# Edits to a nanobody against decorator protein D

The target was decorator protein D from Caudoviricetes, the tailed bacteriophages, and the starting design was a 114-residue nanobody. Every structure here, and every gain, loss or tie, was computed rather than measured.

Target sequence: MKNTNVDMLAGSRDLNAWEPTQIFAGESPIHTDNGVASSDIDMYQVVYRKEDGTIAAFDDTVYPGTGSGGDEGEGTVTAILPVGISAQATKSGQTVQFYTGGTFNIDAITWPKAIDDLVKAKSLFELGRSTIIIKKLY

Starting nanobody: QVQLVESGGGLVQVGGSLRLSCVVSGSISSNYWMGWYRQAPGKRREMVADITQYGSTSYAGSVKGRFTISRDNAKKTSYLQMNNVKPEDTGVYYCRLLDIELYWGQGTQVTVSS

A model of the two together, with the target as the first chain:
Amino acid sequence: MKNTNVDMLAGSRDLNAWEPTQIFAGESPIHTDNGVASSDIDMYQVVYRKEDGTIAAFDDTVYPGTGSGGDEGEGTVTAILPVGISAQATKSGQTVQFYTGGTFNIDAITWPKAIDDLVKAKSLFELGRSTIIIKKLY
Amino acid sequence: QVQLVESGGGLVQVGGSLRLSCVVSGSISSNYWMGWYRQAPGKRREMVADITQYGSTSYAGSVKGRFTISRDNAKKTSYLQMNNVKPEDTGVYYCRLLDIELYWGQGTQVTVSS
């Protein structure tokens, strides 16, 4: 069960105790793309595109920008940077839909552990030249 | 061409302090993250600290509270202040710059001795 927002609202009368976590946080146009998942991807997970064109979870195993050249040498390699945020939970081998533009709520998104504040989250997508805007809903 | 030059490595006593510097040369915007990674013999290179263009920092659990990363954007320089060093901090420390391309320095050796 990956989508807790809907489950928390079902049949409840508790005021403000279980506000749903909304993914959308603004008015900018929403853009999407799709690709074949090469890893299991959670709902509203930050994702990246691998060199083979498949989409994978941008999680603690790929912490921003580790490249193949970092273990043994110097110089320039292609950085691993996010391309979007998944729109649904997706199993490896299936097609994942993901947002590539829009304004999204930081609290609804699954991030690597090191991305633990709004400034880092915004900076991560700016680094990849994304049109995704990250905000905090209060 | 963007190049990274580390300095400040060397021998340091257990419990001591050392400051590493990494200077970025070349034509590049300020929109990049800087970081420090380290590699002990026979081990994988691991993240030590990262800092965004806005000054937000991240640390490996093993160094949190002891190491501090900082940057001076005007000088295009990143610093790693290493305090209360331990034998397990021994290794080669690499400066990393993350933009669309990923740049590494050649590394500077840090050796912690008792």

Residues are numbered sequentially along each chain, not by an antibody scheme.

In the starting model, the binder's CDR1 and CDR2 loops lay against a helical stretch of the target running from V119 to L127. CDR3 ran alongside the target's G75–A79 loop, making backbone hydrogen bonds that continued to framework residue W104. The binder's D99 formed a salt bridge with target R129.

## Mutant 1: L98K

The binder's L98, in CDR3, rested against target P64, L81 and L127. Versus the starting design, L98K was predicted to be a much weaker binder and was dropped. It could not be placed reliably on the target. The likely problem was a positive charge among nonpolar side chains, where lysine would lose water without gaining a partner.

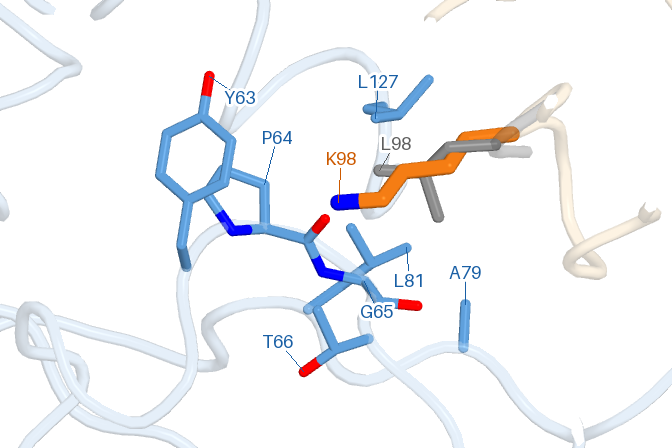
L98K laid onto the earlier design's pose near target P64, L81 and L127, with the old side chain gray, the new one orange and target residues blue. Each close-up shows one of several predicted models, with close polar atoms joined by dashes; the text counts only contacts that most of the models share.

## Mutant 2: Y54F

This edit removed the hydroxyl from the binder's Y54, a CDR2 residue that touched target V119, S123 and E126 and hydrogen-bonded to E126. Y54F behaved in the model as a compromised binder and was not kept. F54 still met S123 and E126, but the hydrogen bond and V119 contact were gone. Also lost were hydrogen bonds from binder Q53 to target E126 and binder S58 to target K120, and binder I100's contact with target G128. This polar part of the helix seemed to want a hydrogen-bonding group.

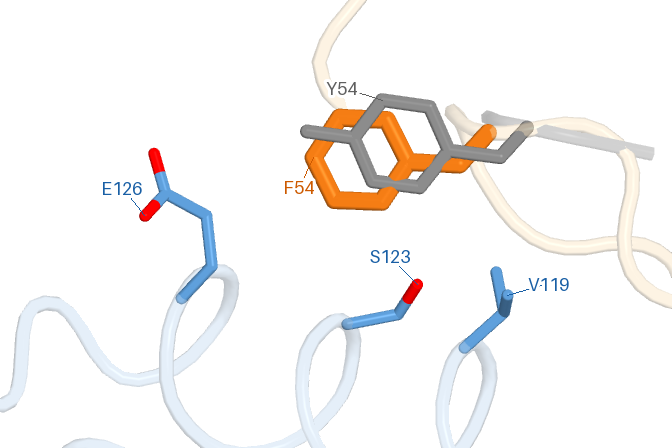
Y54F beside target V119, S123 and E126.

## Mutant 3: Y103N

The binder's Y103, at the end of CDR3, lay against target T76. Relative to the starting design, Y103N made the nanobody a far poorer predicted binder and was discarded. No dependable complex emerged. The T76 contact alone hardly explained so large a loss; the ring may also have supported the shape of CDR3.

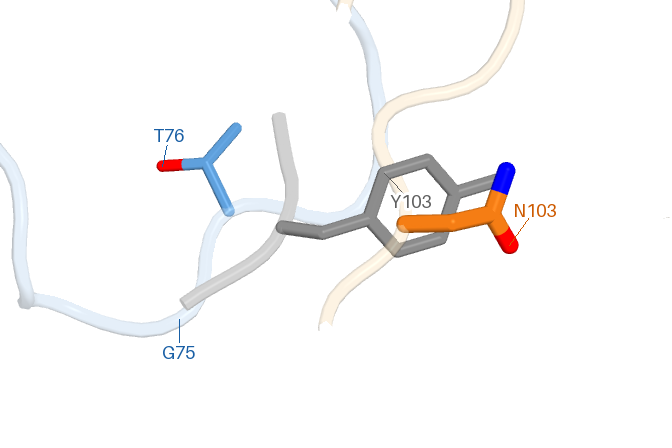
Y103N near target G75 and T76.

## Mutant 4: L102Y

In CDR3, the binder's L102 touched target V77 and A79 and shared a backbone hydrogen bond with V77. By the computed comparison, L102Y was probably weaker than the starting design, which stayed in place. Y102 kept those interactions and also reached target T66, so lost contacts were not the explanation. The ring may have been too bulky to sit comfortably between the chains.

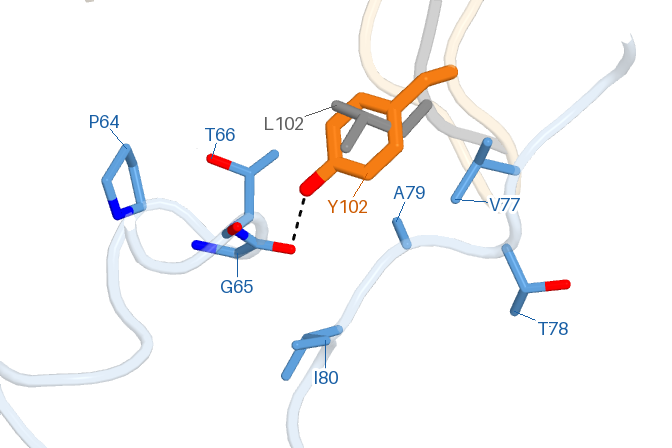
L102Y among target T66, V77 and A79.

## Mutant 5: D50M

The binder's D50, in CDR2, only grazed target Y63. D50M came out as a weaker predicted binder and was set aside. M50 merely brushed Y63 and P64, while binder E101 lost contact with target T76. Methionine apparently gave up a polar group without finding much nonpolar surface in return.

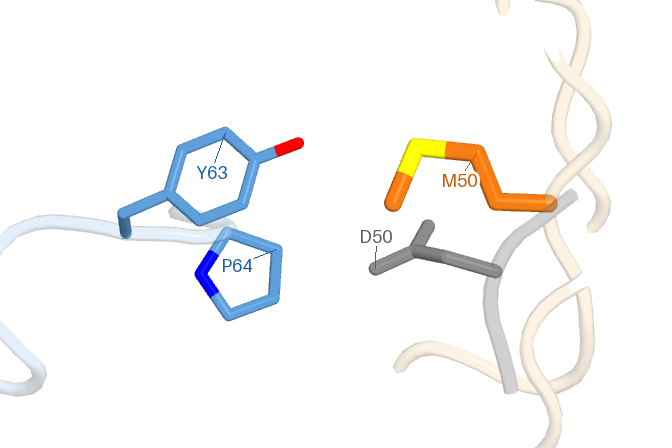
D50M near target Y63 and P64.

## Mutant 6: L98F

This edit put an aromatic ring in place of the binder's L98, which contacted target P64, L81 and L127. L98F was predicted to make the nanobody far poorer than the starting design and was rejected. Its position on the target was too uncertain to read contacts from. Being hydrophobic was evidently not enough, and the rigid ring probably did not fit.

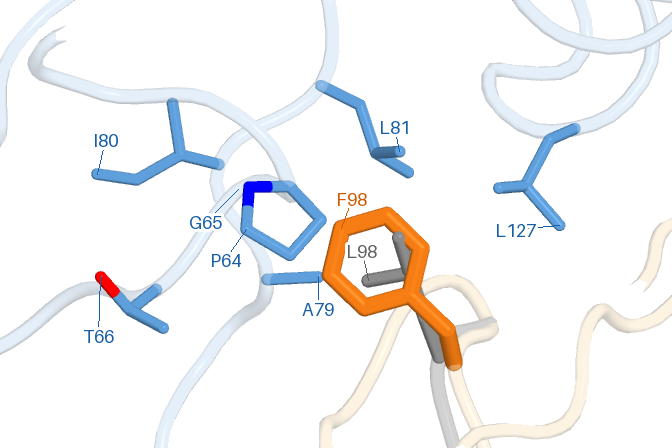
L98F among target P64, L81 and L127.

## Mutant 7: L98Q

Here the binder's L98, against target P64, L81 and L127, became glutamine. L98Q was predicted to bind about as well as the starting design and was not adopted. Q98 retained only the L127 contact, and binder R96 lost its hydrogen bond to the backbone of target P64. However, binder Y37 gained a hydrogen bond to the backbone of target G65, and binder R45 touched target T66 and made a backbone hydrogen bond to D71. These gains may have offset the losses. Position 98 seemed to accept a flexible, neutral side chain, but not lysine's charge or phenylalanine's bulk.

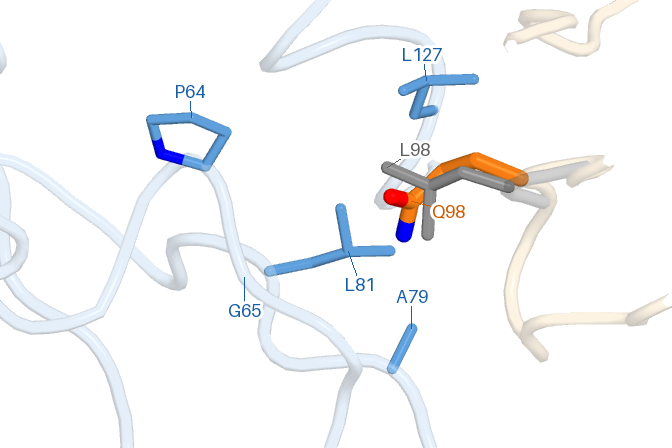
L98Q near target P64, L81 and L127.

## Mutant 8: L102V

This edit shortened the binder's L102, which sat against target V77 and A79 and bonded to the V77 backbone. L102V behaved as an improved binder in the prediction and became the best design so far. V102 kept the backbone bond and touched target T66 and A79. Tyrosine had reached T66 too, so that contact was unlikely to explain the gain. Valine is compact and favors an extended backbone, which may have suited the pairing with the target loop.

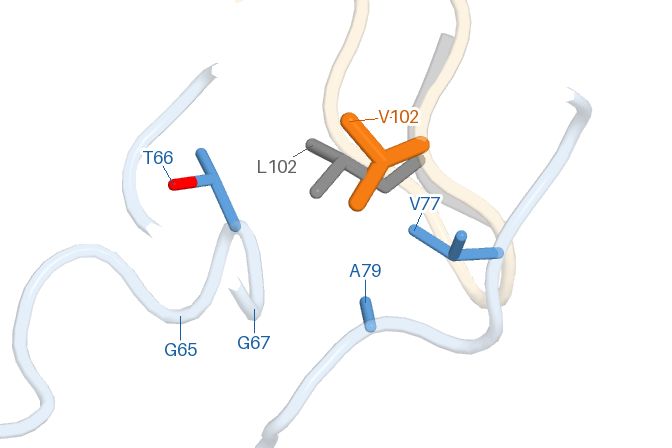
L102V among target T66, V77 and A79.

## Mutant 9: I100R

The binder's I100, in CDR3, lay against target R129 and shared a backbone hydrogen bond with A79. Relative to the best design so far, I100R made a poorer predicted binder and was dropped. R100 kept both interactions but brought its positive charge close to that of R129. Repulsion was the likely cost.

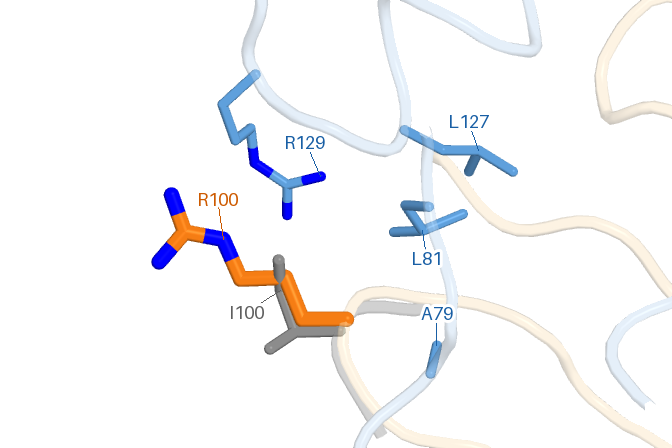
I100R near target A79 and R129.

## Mutant 10: W33E

In the best design so far, the binder's CDR1 residue W33 covered target Y63, S123, L124 and L127 and hydrogen-bonded to S123. W33E was predicted to be much the weaker binder and was not kept. The model found no convincing placement for it. Glutamate probably left this largely nonpolar patch uncovered while burying a charge.

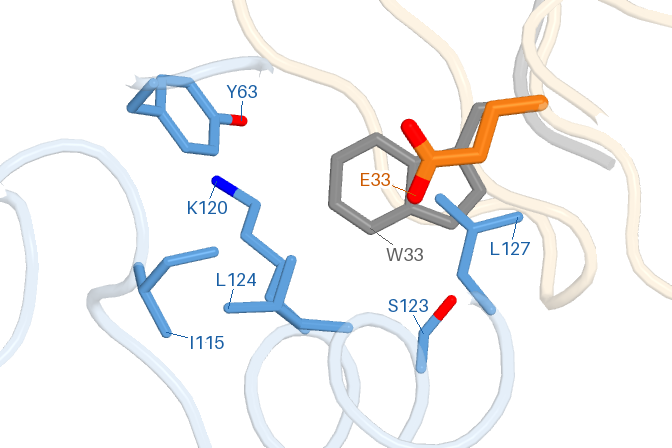
W33E laid onto the earlier design's pose near target Y63, S123, L124 and L127.

## Mutant 11: S58I

The binder's S58, in CDR2, hydrogen-bonded to target K120. S58I emerged as a better predicted binder and became the best design so far, carrying L102V with it. I58 rested on target Y63 and K120, and binder L98 gained a contact with target S68. Lysine has a long hydrocarbon stem, and covering it together with the tyrosine ring was plausibly worth more than serine's hydrogen bond.

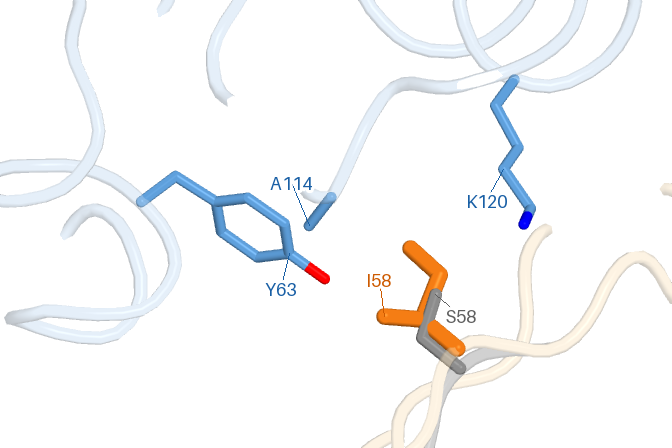
S58I near target Y63, A114 and K120.

## Mutant 12: Y54N

This edit put a small amide in place of the binder's Y54, which touched target V119, S123 and E126 and hydrogen-bonded to E126. Y54N left predicted binding about level with the best design so far and was not adopted. N54 hydrogen-bonded to target S123 instead, and binder Q53 gained a bond to the S123 backbone. Taken with Y54F, this suggested that hydrogen bonding to the helix mattered more here than the ring.

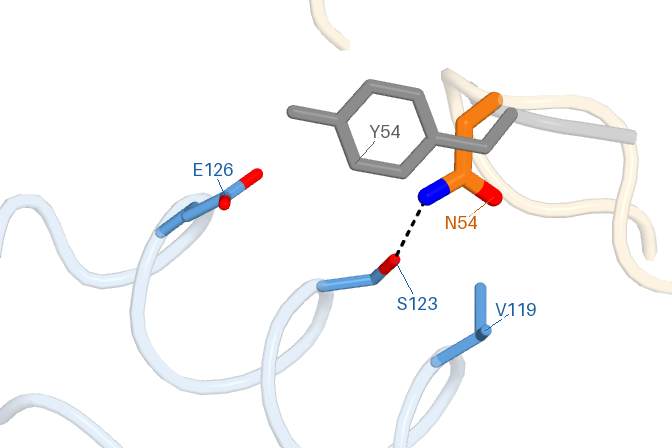
Y54N beside target V119, S123 and E126.

## Mutant 13: N31V

The binder's N31, in CDR1, made only glancing contact with target L127. Versus the best design so far, N31V was probably an equally good binder by the computed estimate, and it was not carried forward. V31 met target E126, L127 and R129. Binder S29 gained a hydrogen bond to R129 and binder Q53 settled against target S123, while binder R45 lost target E72. The added contacts brought no clear benefit, perhaps because valine's new neighbors included charged residues.

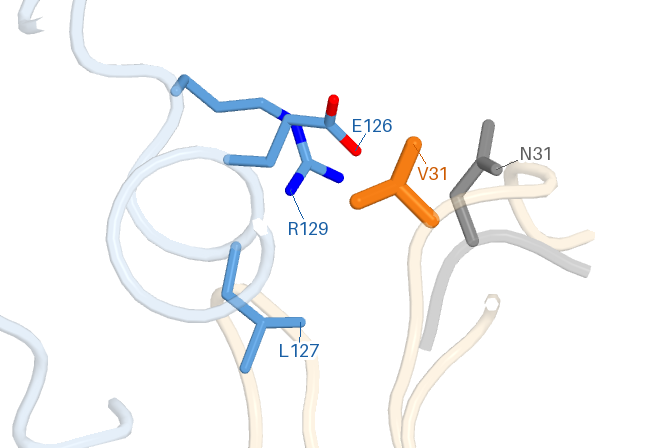
N31V near target E126, L127 and R129.

## Mutant 14: S56Q

In the best design so far, the binder's CDR2 residue S56 touched target K120. S56Q behaved in the model as an equivalent binder, so serine stayed. Q56 reached target V119 as well as K120 but made no new hydrogen bond. The position seemed to have room for a longer side chain without rewarding it.

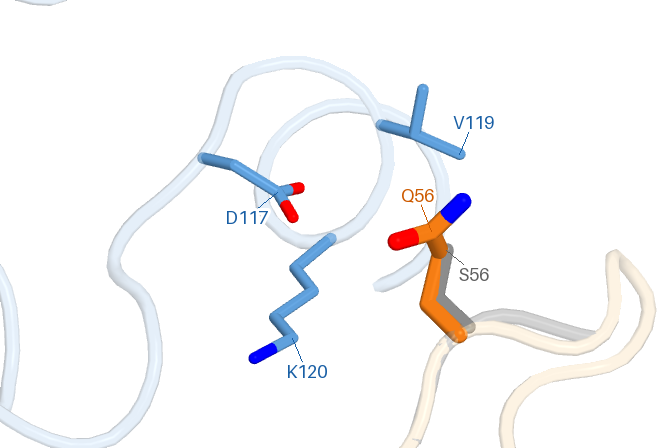
S56Q near target D117, V119 and K120.

## Mutant 15: W33D

The binder's W33 now contacted target Y63, I115, S123, L124 and L127 and still hydrogen-bonded to S123. Relative to the best design so far, W33D made a far poorer predicted binder and was discarded. Its binding arrangement could not be resolved with confidence. Like glutamate, aspartate probably could neither fill the space nor suit its nonpolar lining, although these mutants did not separate size from charge.

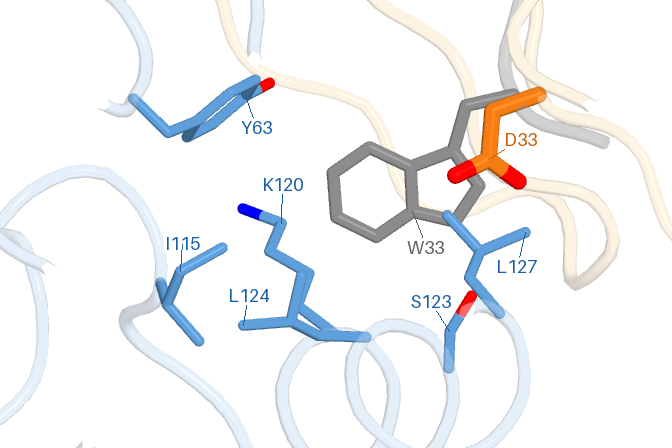
W33D laid onto the earlier design's pose near target Y63, I115, S123, L124 and L127.

## Mutant 16: Y32F

The binder's Y32, in CDR1, only skimmed target L127. Y32F was predicted to bind about as well as the best design so far and was not adopted. F32 made the same faint contact, suggesting that the hydroxyl contributed little to the interface.

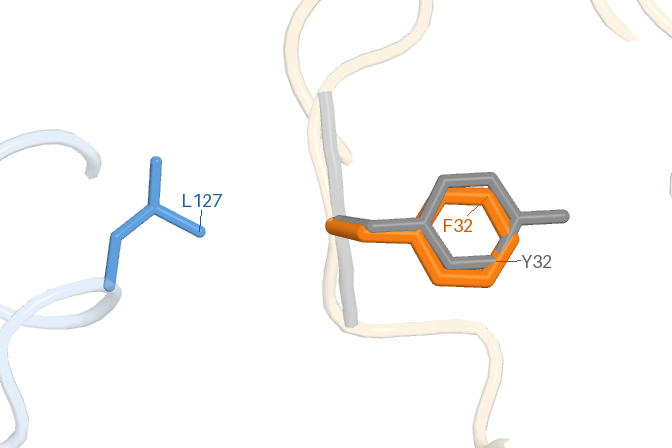
Y32F near target L127.

## The final design and what the target favors

The best design overall was mutant 11, combining L102V and S58I. It was predicted to bind far better than the starting design, and its interface was modelled with confidence.

Final nanobody: QVQLVESGGGLVQVGGSLRLSCVVSGSISSNYWMGWYRQAPGKRREMVADITQYGSTIYAGSVKGRFTISRDNAKKTSYLQMNNVKPEDTGVYYCRLLDIEVYWGQGTQVTVSS

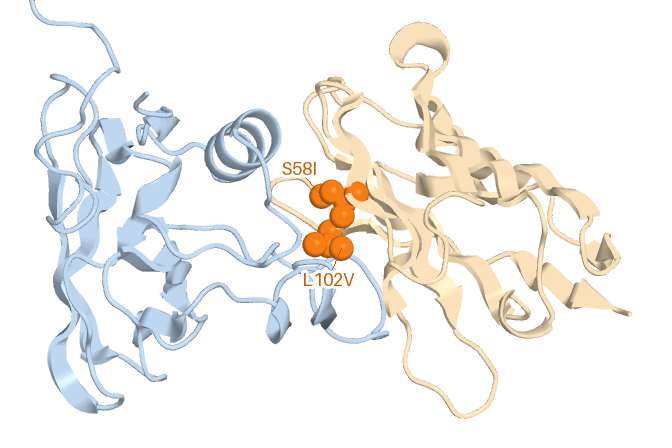
The whole final complex, with the target pale blue, the binder pale orange and the side chains that differ from the start as orange spheres.

The predictions favored a binder that held both the target's V119–L127 helix and its loop around V77 and A79. On the helix side, they favored tryptophan at binder position 33, spanning target Y63, I115, S123, L124 and L127, and isoleucine at 58, over target Y63 and K120. Binder position 54 did best with a side chain able to hydrogen-bond to target E126 or S123, and aspartate at 50 hydrogen-bonded to target Y63 in the final model.

In CDR3, the predictions favored neutral leucine or glutamine at 98, compact valine at 102 and the original tyrosine at 103. Binder I100 and V102 supplied backbone hydrogen bonds to target A79 and V77. The salt bridge from binder D99 to target R129 persisted, though no edit tested it.

The predictions disfavored acidic residues at binder position 33, positive charge at 98 or 100, aromatic rings at 98 or 102, methionine at 50, phenylalanine at 54 and asparagine at 103. The edits tried at 31, 32 and 56 made little computed difference, and extra contacts alone did not make a better predicted binder.